Client: The target is a LOB domain-containing protein from Solanum subgen. Lycopersicon: MNDAGARGKCATCKYQRKRCQENCPLAQFFPSNKFEDFQNVSRLYKVSTIIEMLNTVADNEKMAKMVETLILEAKIRSENPVYGSIAIQNKLKLQIEETMKEIDLVRKTTDYFKEL

The starting nanobody, numbered sequentially like the target, is: QVQLQESGGGLVQPGGSLRLSCAASGDSSTPDKMGWYRQAPGHQRELVAVKTIVGETSYTESVKGRFTISRDNARKMVYLQMNSLKPEDTAVYYCNAWIFVSSGGIDSNYQYWGQGTQVTVSS

Predicted structure:
């Protein structure tokens, strides 16, 4: 598949200065007009973490809600560095950590069985 | 580059069963998501079922209780067991996969589609 064409680079690909391919699944969640929102989110979370959080959610509506929540949290932190909701931030961090551990475990288990 | 190959489609009577299979081939990591979409003539392609690498599933309402998605992560396979088939299930079924690649400090998320397999439910 080639470049995104008329759609243009999504915010994630623009941020990473990479080509945005037609089959990029992030374009629906971080379109080009959400570049500032993505920059805010990326100050809190690595791009790889954002992608893996989205990839572990099966339902598109839940994915969209997750993105909305991430953008809102990042905006609050950006506008109010001292204020931020520490309880909400800690809860999200714990959820992300648990999700990343599950992904890592499944990948290691999958790699182990390939070698049997 | 990843290619998706579907199999298992065909003609079946109402109330019957079919099992669709899809293999992801190519030099890649295990897909983070794999699933099935379908498209009937004159309709938009719709999600049928999806299963993530951590086991979370989602089904469109009309197939809940009748269809079951499963995966073999080691072989990069996804399956759709379709029971109690109805004429309304007639469509081309497409395999879909999301593959995450992190290389050289660049994080990429790719989506791939199969060519589709026809499922026809008719008396």
């Amino acid at each position: 598949m080639n470049d995104a064409g008329a759609r243009g680079k999504c915010a994630t690909c623009k941020y990473q200065r990479k080509r945005c391919q037609e089959n990029c699944p992030l374009a629906q969640f971080f379109p080009s007009n959400k570049f500032e929102d993505f920059q805010n989110v990326s100050r809190l979370y690595k791009v790889s973490t954002i992608i893996e959080m989205l990839n572990t959610v099966a339902d598109n509506e839940k994915m969209a809600k997750m993105v909305e929540t991430l953008i809102l949290e990042a905006k609050i932190r950006s506008e109010n560095p001292v204020y931020g909701s520490i309880a909400i931030q800690n809860k999200l961090k714990l959820q992300i950590e648990e999700t990343m551990k599950e992904i890592d475990l499944v990948r290691k288990t999958t790699d182990y069985f390939k070698e049997l | 580059q990843v290619q998706l190959q579907e199999s298992g489609g065909g003609l079946v009577q109402p109330g019957g069963s079919l099992r669709l299979s899809c293999a992801a081939s190519g030099d890649s990591s295990t897909p983070d998501k794999m699933g099935w979409y379908r498209q009937a003539p004159g309709h938009q392609r719709e999600l049928v079922a999806v299963k993530t690498i951590v086991g979370e599933t989602s089904y469109t309402e009309s197939v809940k209780g009748r269809f079951t998605i499963s995966r073999d992560n080691a072989r990069k396979m996804v399956y759709l067991q379709m029971n109690s088939l109805k004429p309304e299930d007639t469509a081309v079924y497409y395999c879909n996969a999301w593959i995450f690649v992190s290389s050289g400090g660049i994080d990429s998320n790719y989506q791939y589609w199969g060519q589709g397999t026809q499922v026809t439910v008719s008396s």

Consultant: Every structure and outcome here is a model's prediction, untested by experiment.

Client: Is the E56D, F100Y variant a stronger or weaker binder than the starting design?

Consultant: Much stronger, by prediction, so it becomes the baseline. In CDR2, E56 forms a salt bridge with target K62; the shorter D56 instead hydrogen-bonds to the backbone of target A58. In CDR3, F100 lies against target S48, I51 and E52, while Y100 keeps only I51. Binder T52 also gains a hydrogen bond to target T56's backbone. Closer backbone pairing may help, but neither swap can take sole credit.

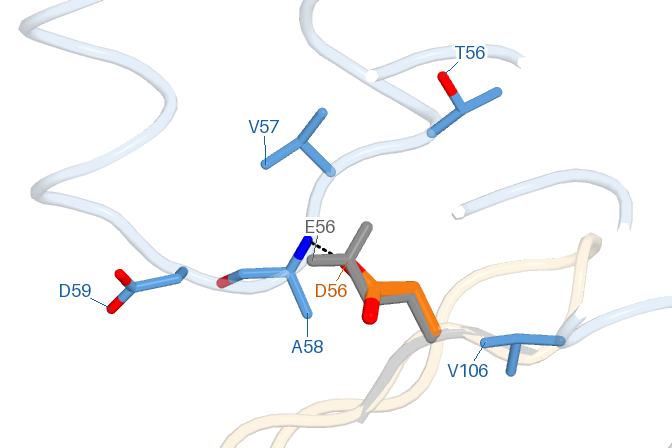
E56D near target A58 and D59, with the old side chain gray, the new one orange and target residues blue. These views use one predicted model apiece and draw its polar contacts as dashes; a bond that most other predictions lack is treated as absent in the text.

Client: Would D32L with Y100S be a gain or a loss for binding?

Consultant: A large predicted loss. Leucine in CDR1 touches target E52 and N55 but cannot keep D32's hydrogen bond to N55. S100 trades the ring's contact with target I51 for a hydrogen bond to E52. The binder shifts, and its K33 loses two bonds to the target backbone.

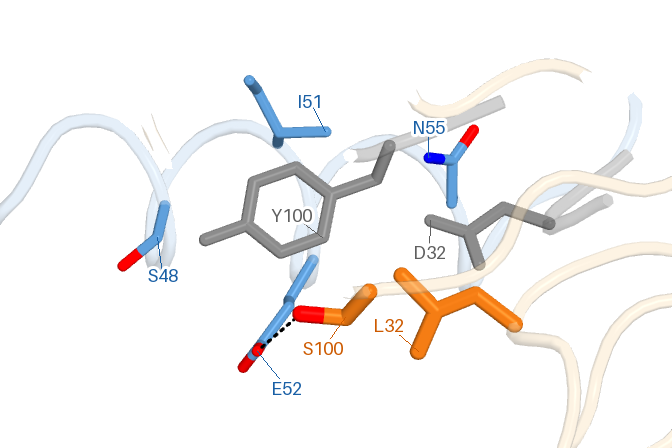
D32L and Y100S with target S48, I51, E52 and N55.

Client: Real talk, is T52Q with N109G bad news?

Consultant: Yes, predicted binding suffers badly, and no reliable docking emerges. In the baseline, T52 sits against target T56, V57 and A58, where glutamine may be too long. N109, in CDR3, touches target P25, L26 and I51 and hydrogen-bonds to N55; glycine has no side chain for that work.

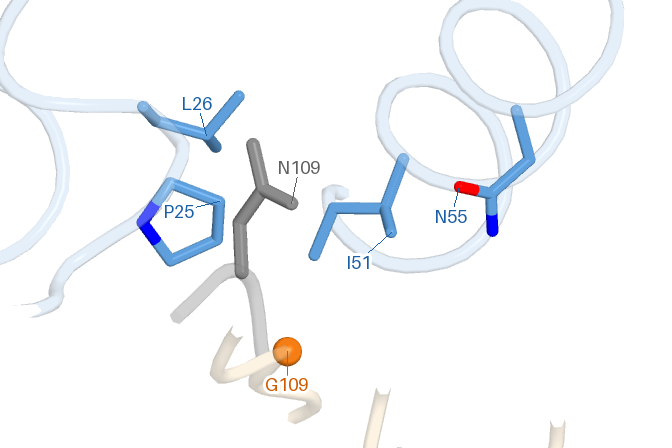
N109G with target P25, L26, I51 and N55.

Client: How would D32N with T52Q change engagement with the target?

Consultant: It is expected to weaken sharply, again without a trustworthy placement. D32N removes a charge beside target N55, and T52Q replaces the threonine bonded to target T56's backbone. Two such results with T52Q cast suspicion on it, though it never appears alone.

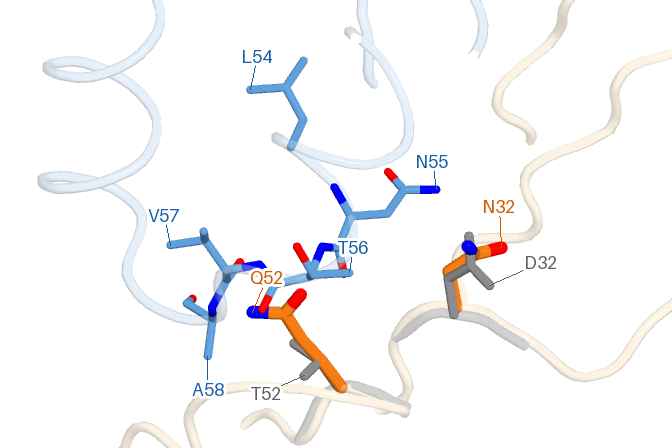
T52Q and D32N with target L54 through A58.

Client: Is the D32H, Y100Q variant stronger or weaker than the baseline?

Consultant: Far weaker in the prediction. H32 still meets target N55, without the hydrogen bond, while Q100 leaves target I51 and only grazes E52. The binder moves, pulling its W98 off target P25 and M63. A flexible polar chain is probably a poor substitute for a ring against isoleucine.

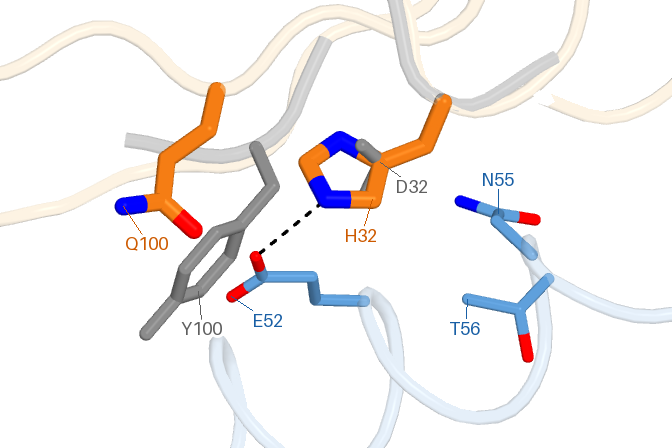
Y100Q and D32H with target E52, N55 and T56.

Client: Would I106T with N109W be a gain or a loss?

Consultant: A heavy computed loss. I106, in CDR3, rests on target Q16 and K18, whereas threonine finds no lasting contact. W109 keeps target P25 but abandons L26, I51 and N55 for Q21, N23 and C24. The binding position shifts, suggesting that tryptophan is too bulky for the original niche.

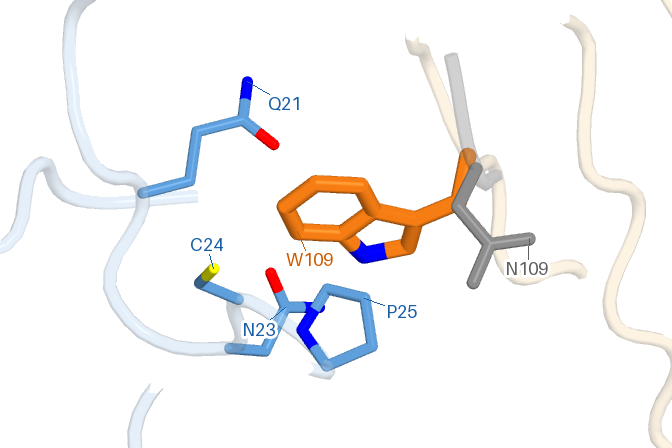
N109W with target Q21, N23, C24 and P25.

Client: Is V50I with V54T bad news for binding?

Consultant: Yes, modelled binding falls. Both sit in CDR2. I50 touches target A58 just as valine does, but T54 only brushes target T56, and binder T52 loses its bond to that residue's backbone. Replacing a methyl with a hydroxyl may loosen a small nonpolar contact.

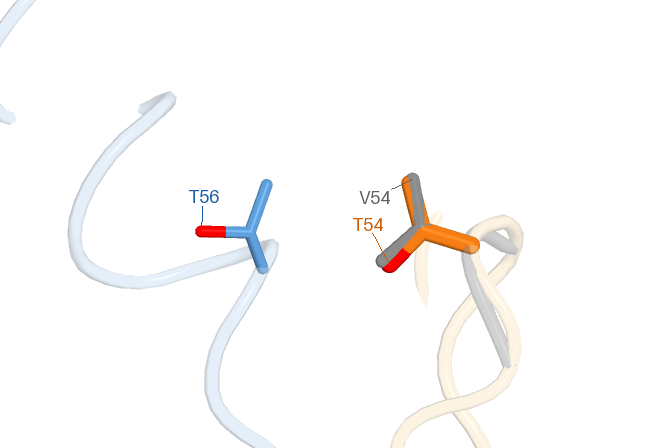
V54T beside target T56.

Client: How would W98L with N109L change engagement?

Consultant: It is predicted to strengthen, making this the new baseline. L98, in CDR3, keeps target P25 and lets go of M63. L109 gives up the hydrogen bond to target N55 but lies against P25, L26, I51 and N55. That patch is mostly hydrophobic, so leucine plausibly suits it better than the similarly shaped asparagine, though W98L may contribute too.

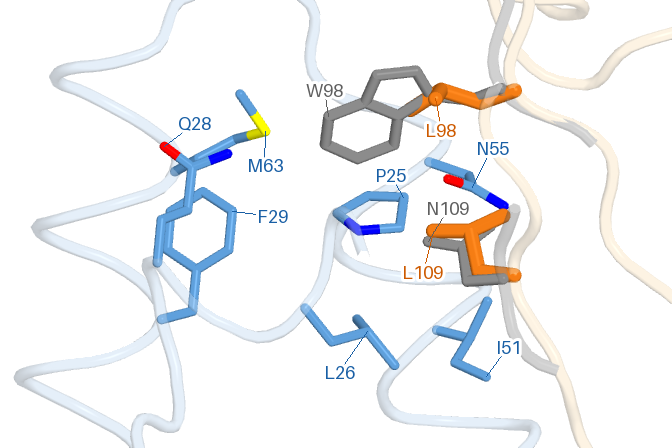
N109L and W98L with target P25, L26, I51, N55 and M63.

Client: Is the T52M, S108T variant stronger or weaker?

Consultant: Much weaker, the model says, with no dependable arrangement of the complex. Baseline S108 in CDR3 hardly reaches target K18, while T52 nestles against target N55 through A58. Methionine, like glutamine, is longer than threonine, so crowding there is my suspicion.

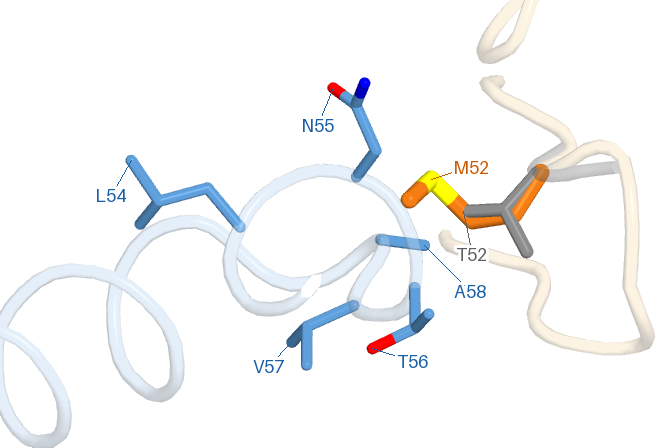
T52M with target L54 through A58.

Client: Would L98F with Y100M be a gain or a loss?

Consultant: A large loss, as computed. F98 keeps leucine's contact with target P25. M100 touches target I51 and E52, where tyrosine in this baseline touches S48 and I51. Binder K33 and Q111 each lose a bond to the target backbone, and I106 leaves target K18. The local contacts alone don't explain so big a drop.

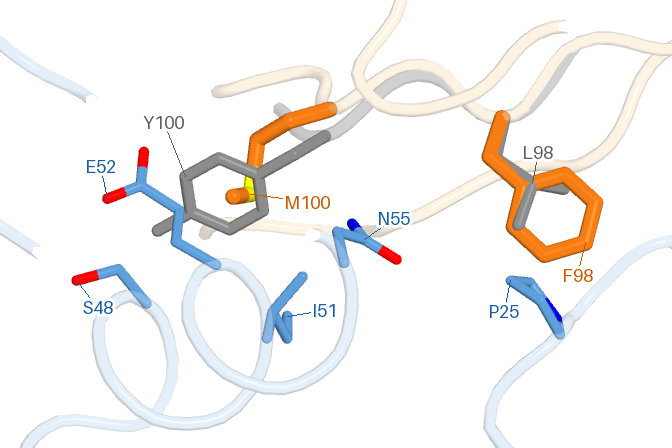
Y100M and L98F with target P25, S48, I51 and E52.

Client: Real talk, is Y100I with I106S bad news?

Consultant: Yes, predicted binding drops steeply, and the binder cannot be placed with confidence. The swaps remove the ring against target S48 and I51 and the isoleucine against target Q16 and K18. Serine probably offers too little surface to lean on those long side chains.

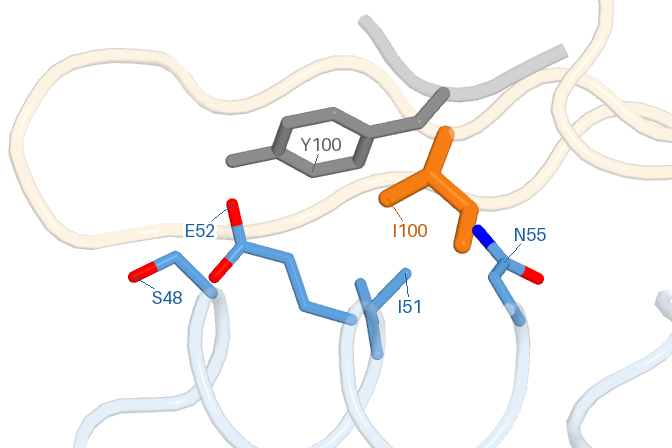
Y100I with target S48, I51, E52 and N55.

Client: How would L109R with Y110S change engagement?

Consultant: Modelled engagement weakens greatly. R109 keeps target P25 and hydrogen-bonds to N55, but leaves L26 and I51. Next door, S110 loses tyrosine's hold on target Q21, and binder L98 and I106 lose contacts too. A polar bond seems poor compensation for uncovering the hydrophobic patch.

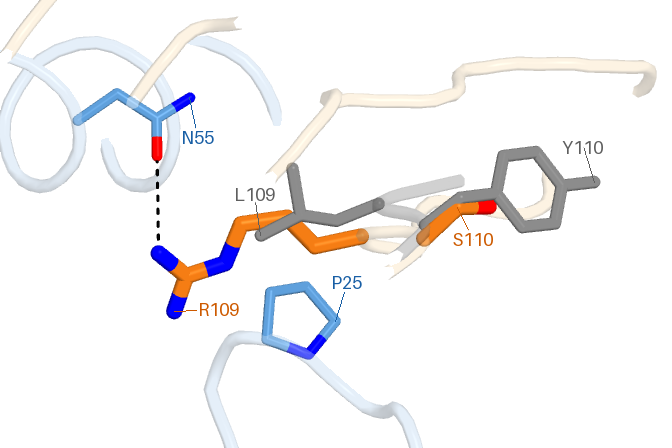
L109R and Y110S with target P25 and N55.

Client: Is the I106P, L109I variant stronger or weaker?

Consultant: Far weaker by prediction, with no convincing docked structure. Proline may distort the loop where I106 meets target Q16 and K18. Isoleucine branches closer to the backbone than leucine and may fit target P25, L26 and I51 less well. Either could be responsible.

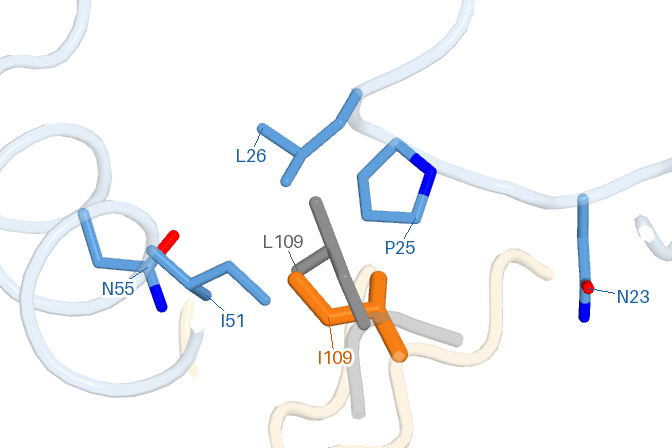
L109I with target N23, P25, L26, I51 and N55.

Client: Would D32S with I53R be a gain or a loss?

Consultant: A predicted gain, and both swaps enter the baseline. By this stage D32 merely touches target N55; serine's hydroxyl restores a hydrogen bond. In CDR2, I53 has no consistent partner, whereas R53 reaches target F113. Arginine can lie favorably against an aromatic ring, so both swaps may help.

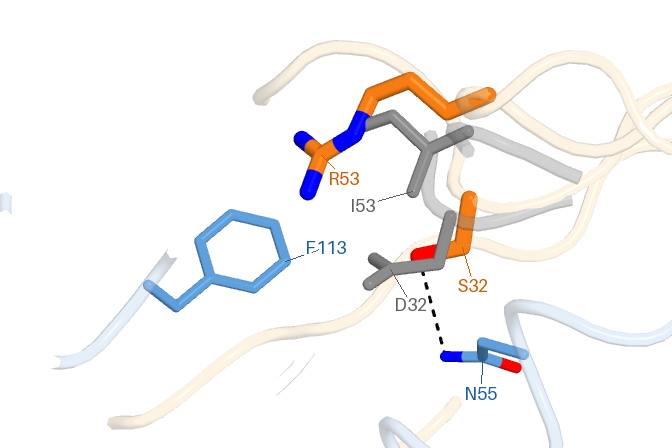
D32S and I53R with target N55 and F113.

Client: Is R53Q with L109P bad news for binding?

Consultant: Yes, expected binding suffers severely. Q53 loses target F113. P109 keeps target P25 and makes a backbone hydrogen bond to N23, but gives up L26, I51 and N55. The binder repositions, and its S32 loses the bond to N55. Proline likely lacks the reach to span the patch.

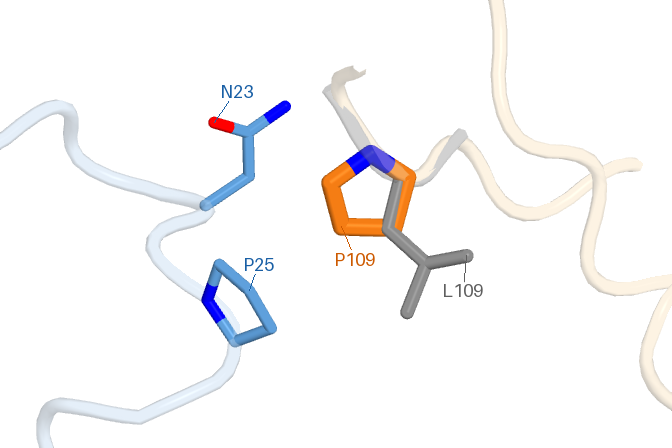
L109P with target N23 and P25.

Client: How would S32T with Y100S change engagement?

Consultant: It weakens in the prediction. T32 preserves serine's contact and hydrogen bond with target N55, while S100 scarcely reaches target I51. That points toward the missing ring, although threonine's extra methyl isn't cleared.

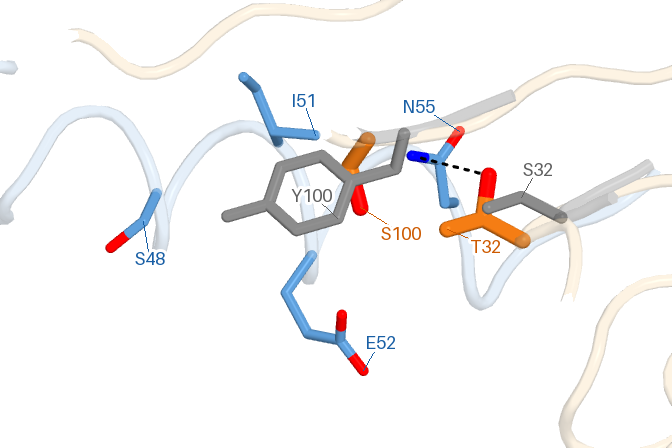
Y100S and S32T with target S48, I51, E52 and N55.

Client: Is the S32N, Q111D variant stronger or weaker?

Consultant: Much weaker, as modelled. N32 touches target N55 without serine's hydrogen bond. Q111, in CDR3, makes two hydrogen bonds with target N23 and rests on P25; the shorter, charged aspartate only skims both. Binder L109 also loses target L26, so this part of the loop appears to loosen.

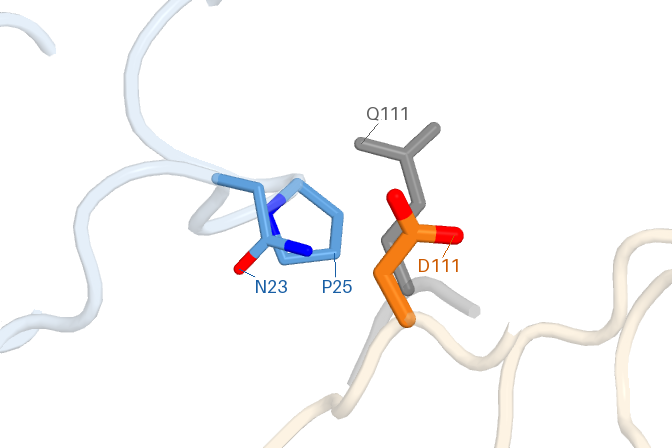
Q111D with target N23 and P25.

Client: Which design comes out best overall?

Consultant: The one carrying D32S, I53R, E56D, W98L, F100Y and N109L, predicted to bind far better than the start, with a confidently modelled interface: QVQLQESGGGLVQPGGSLRLSCAASGDSSTPSKMGWYRQAPGHQRELVAVKTRVGDTSYTESVKGRFTISRDNARKMVYLQMNSLKPEDTAVYYCNALIYVSSGGIDSLYQYWGQGTQVTVSS

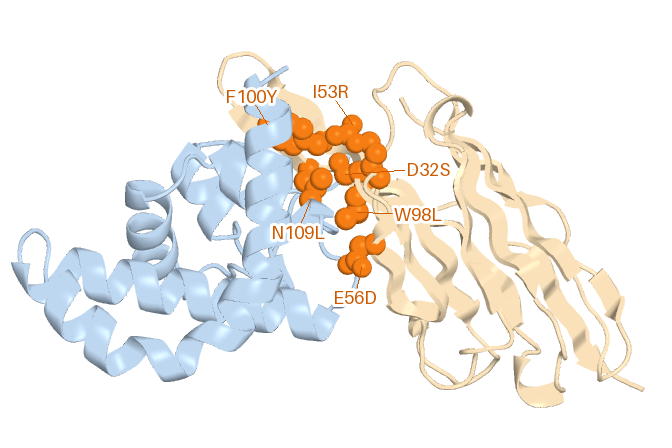
The final complex, target pale blue and binder pale orange, with side chains that differ from the start as orange spheres.

Client: So what does this target want from a binder?

Consultant: With the caveat that swaps come in pairs, the predictions favor nonpolar cover for target P25, L26 and I51: leucine at binder positions 98 and 109, and tyrosine at 100. Around that, binder I106 leans on target Q16 and K18, Y110 on Q21, and Q111 hydrogen-bonds to N23.

Along target L54 to D59, they favor compact binder side chains and hydrogen bonds: S32 to N55, D56 to the A58 backbone, and T52 and V54 against T56. The longer K33 bonds to that stretch's backbone, while R53 reaches out to target F113.

They argue against longer residues at binder position 52, losing the ring at 100, shrinking 106, and glycine, proline, tryptophan, arginine or even isoleucine at 109. Nor is a salt bridge to target K62 worth chasing on its own, since it reappears in several variants predicted to bind far worse.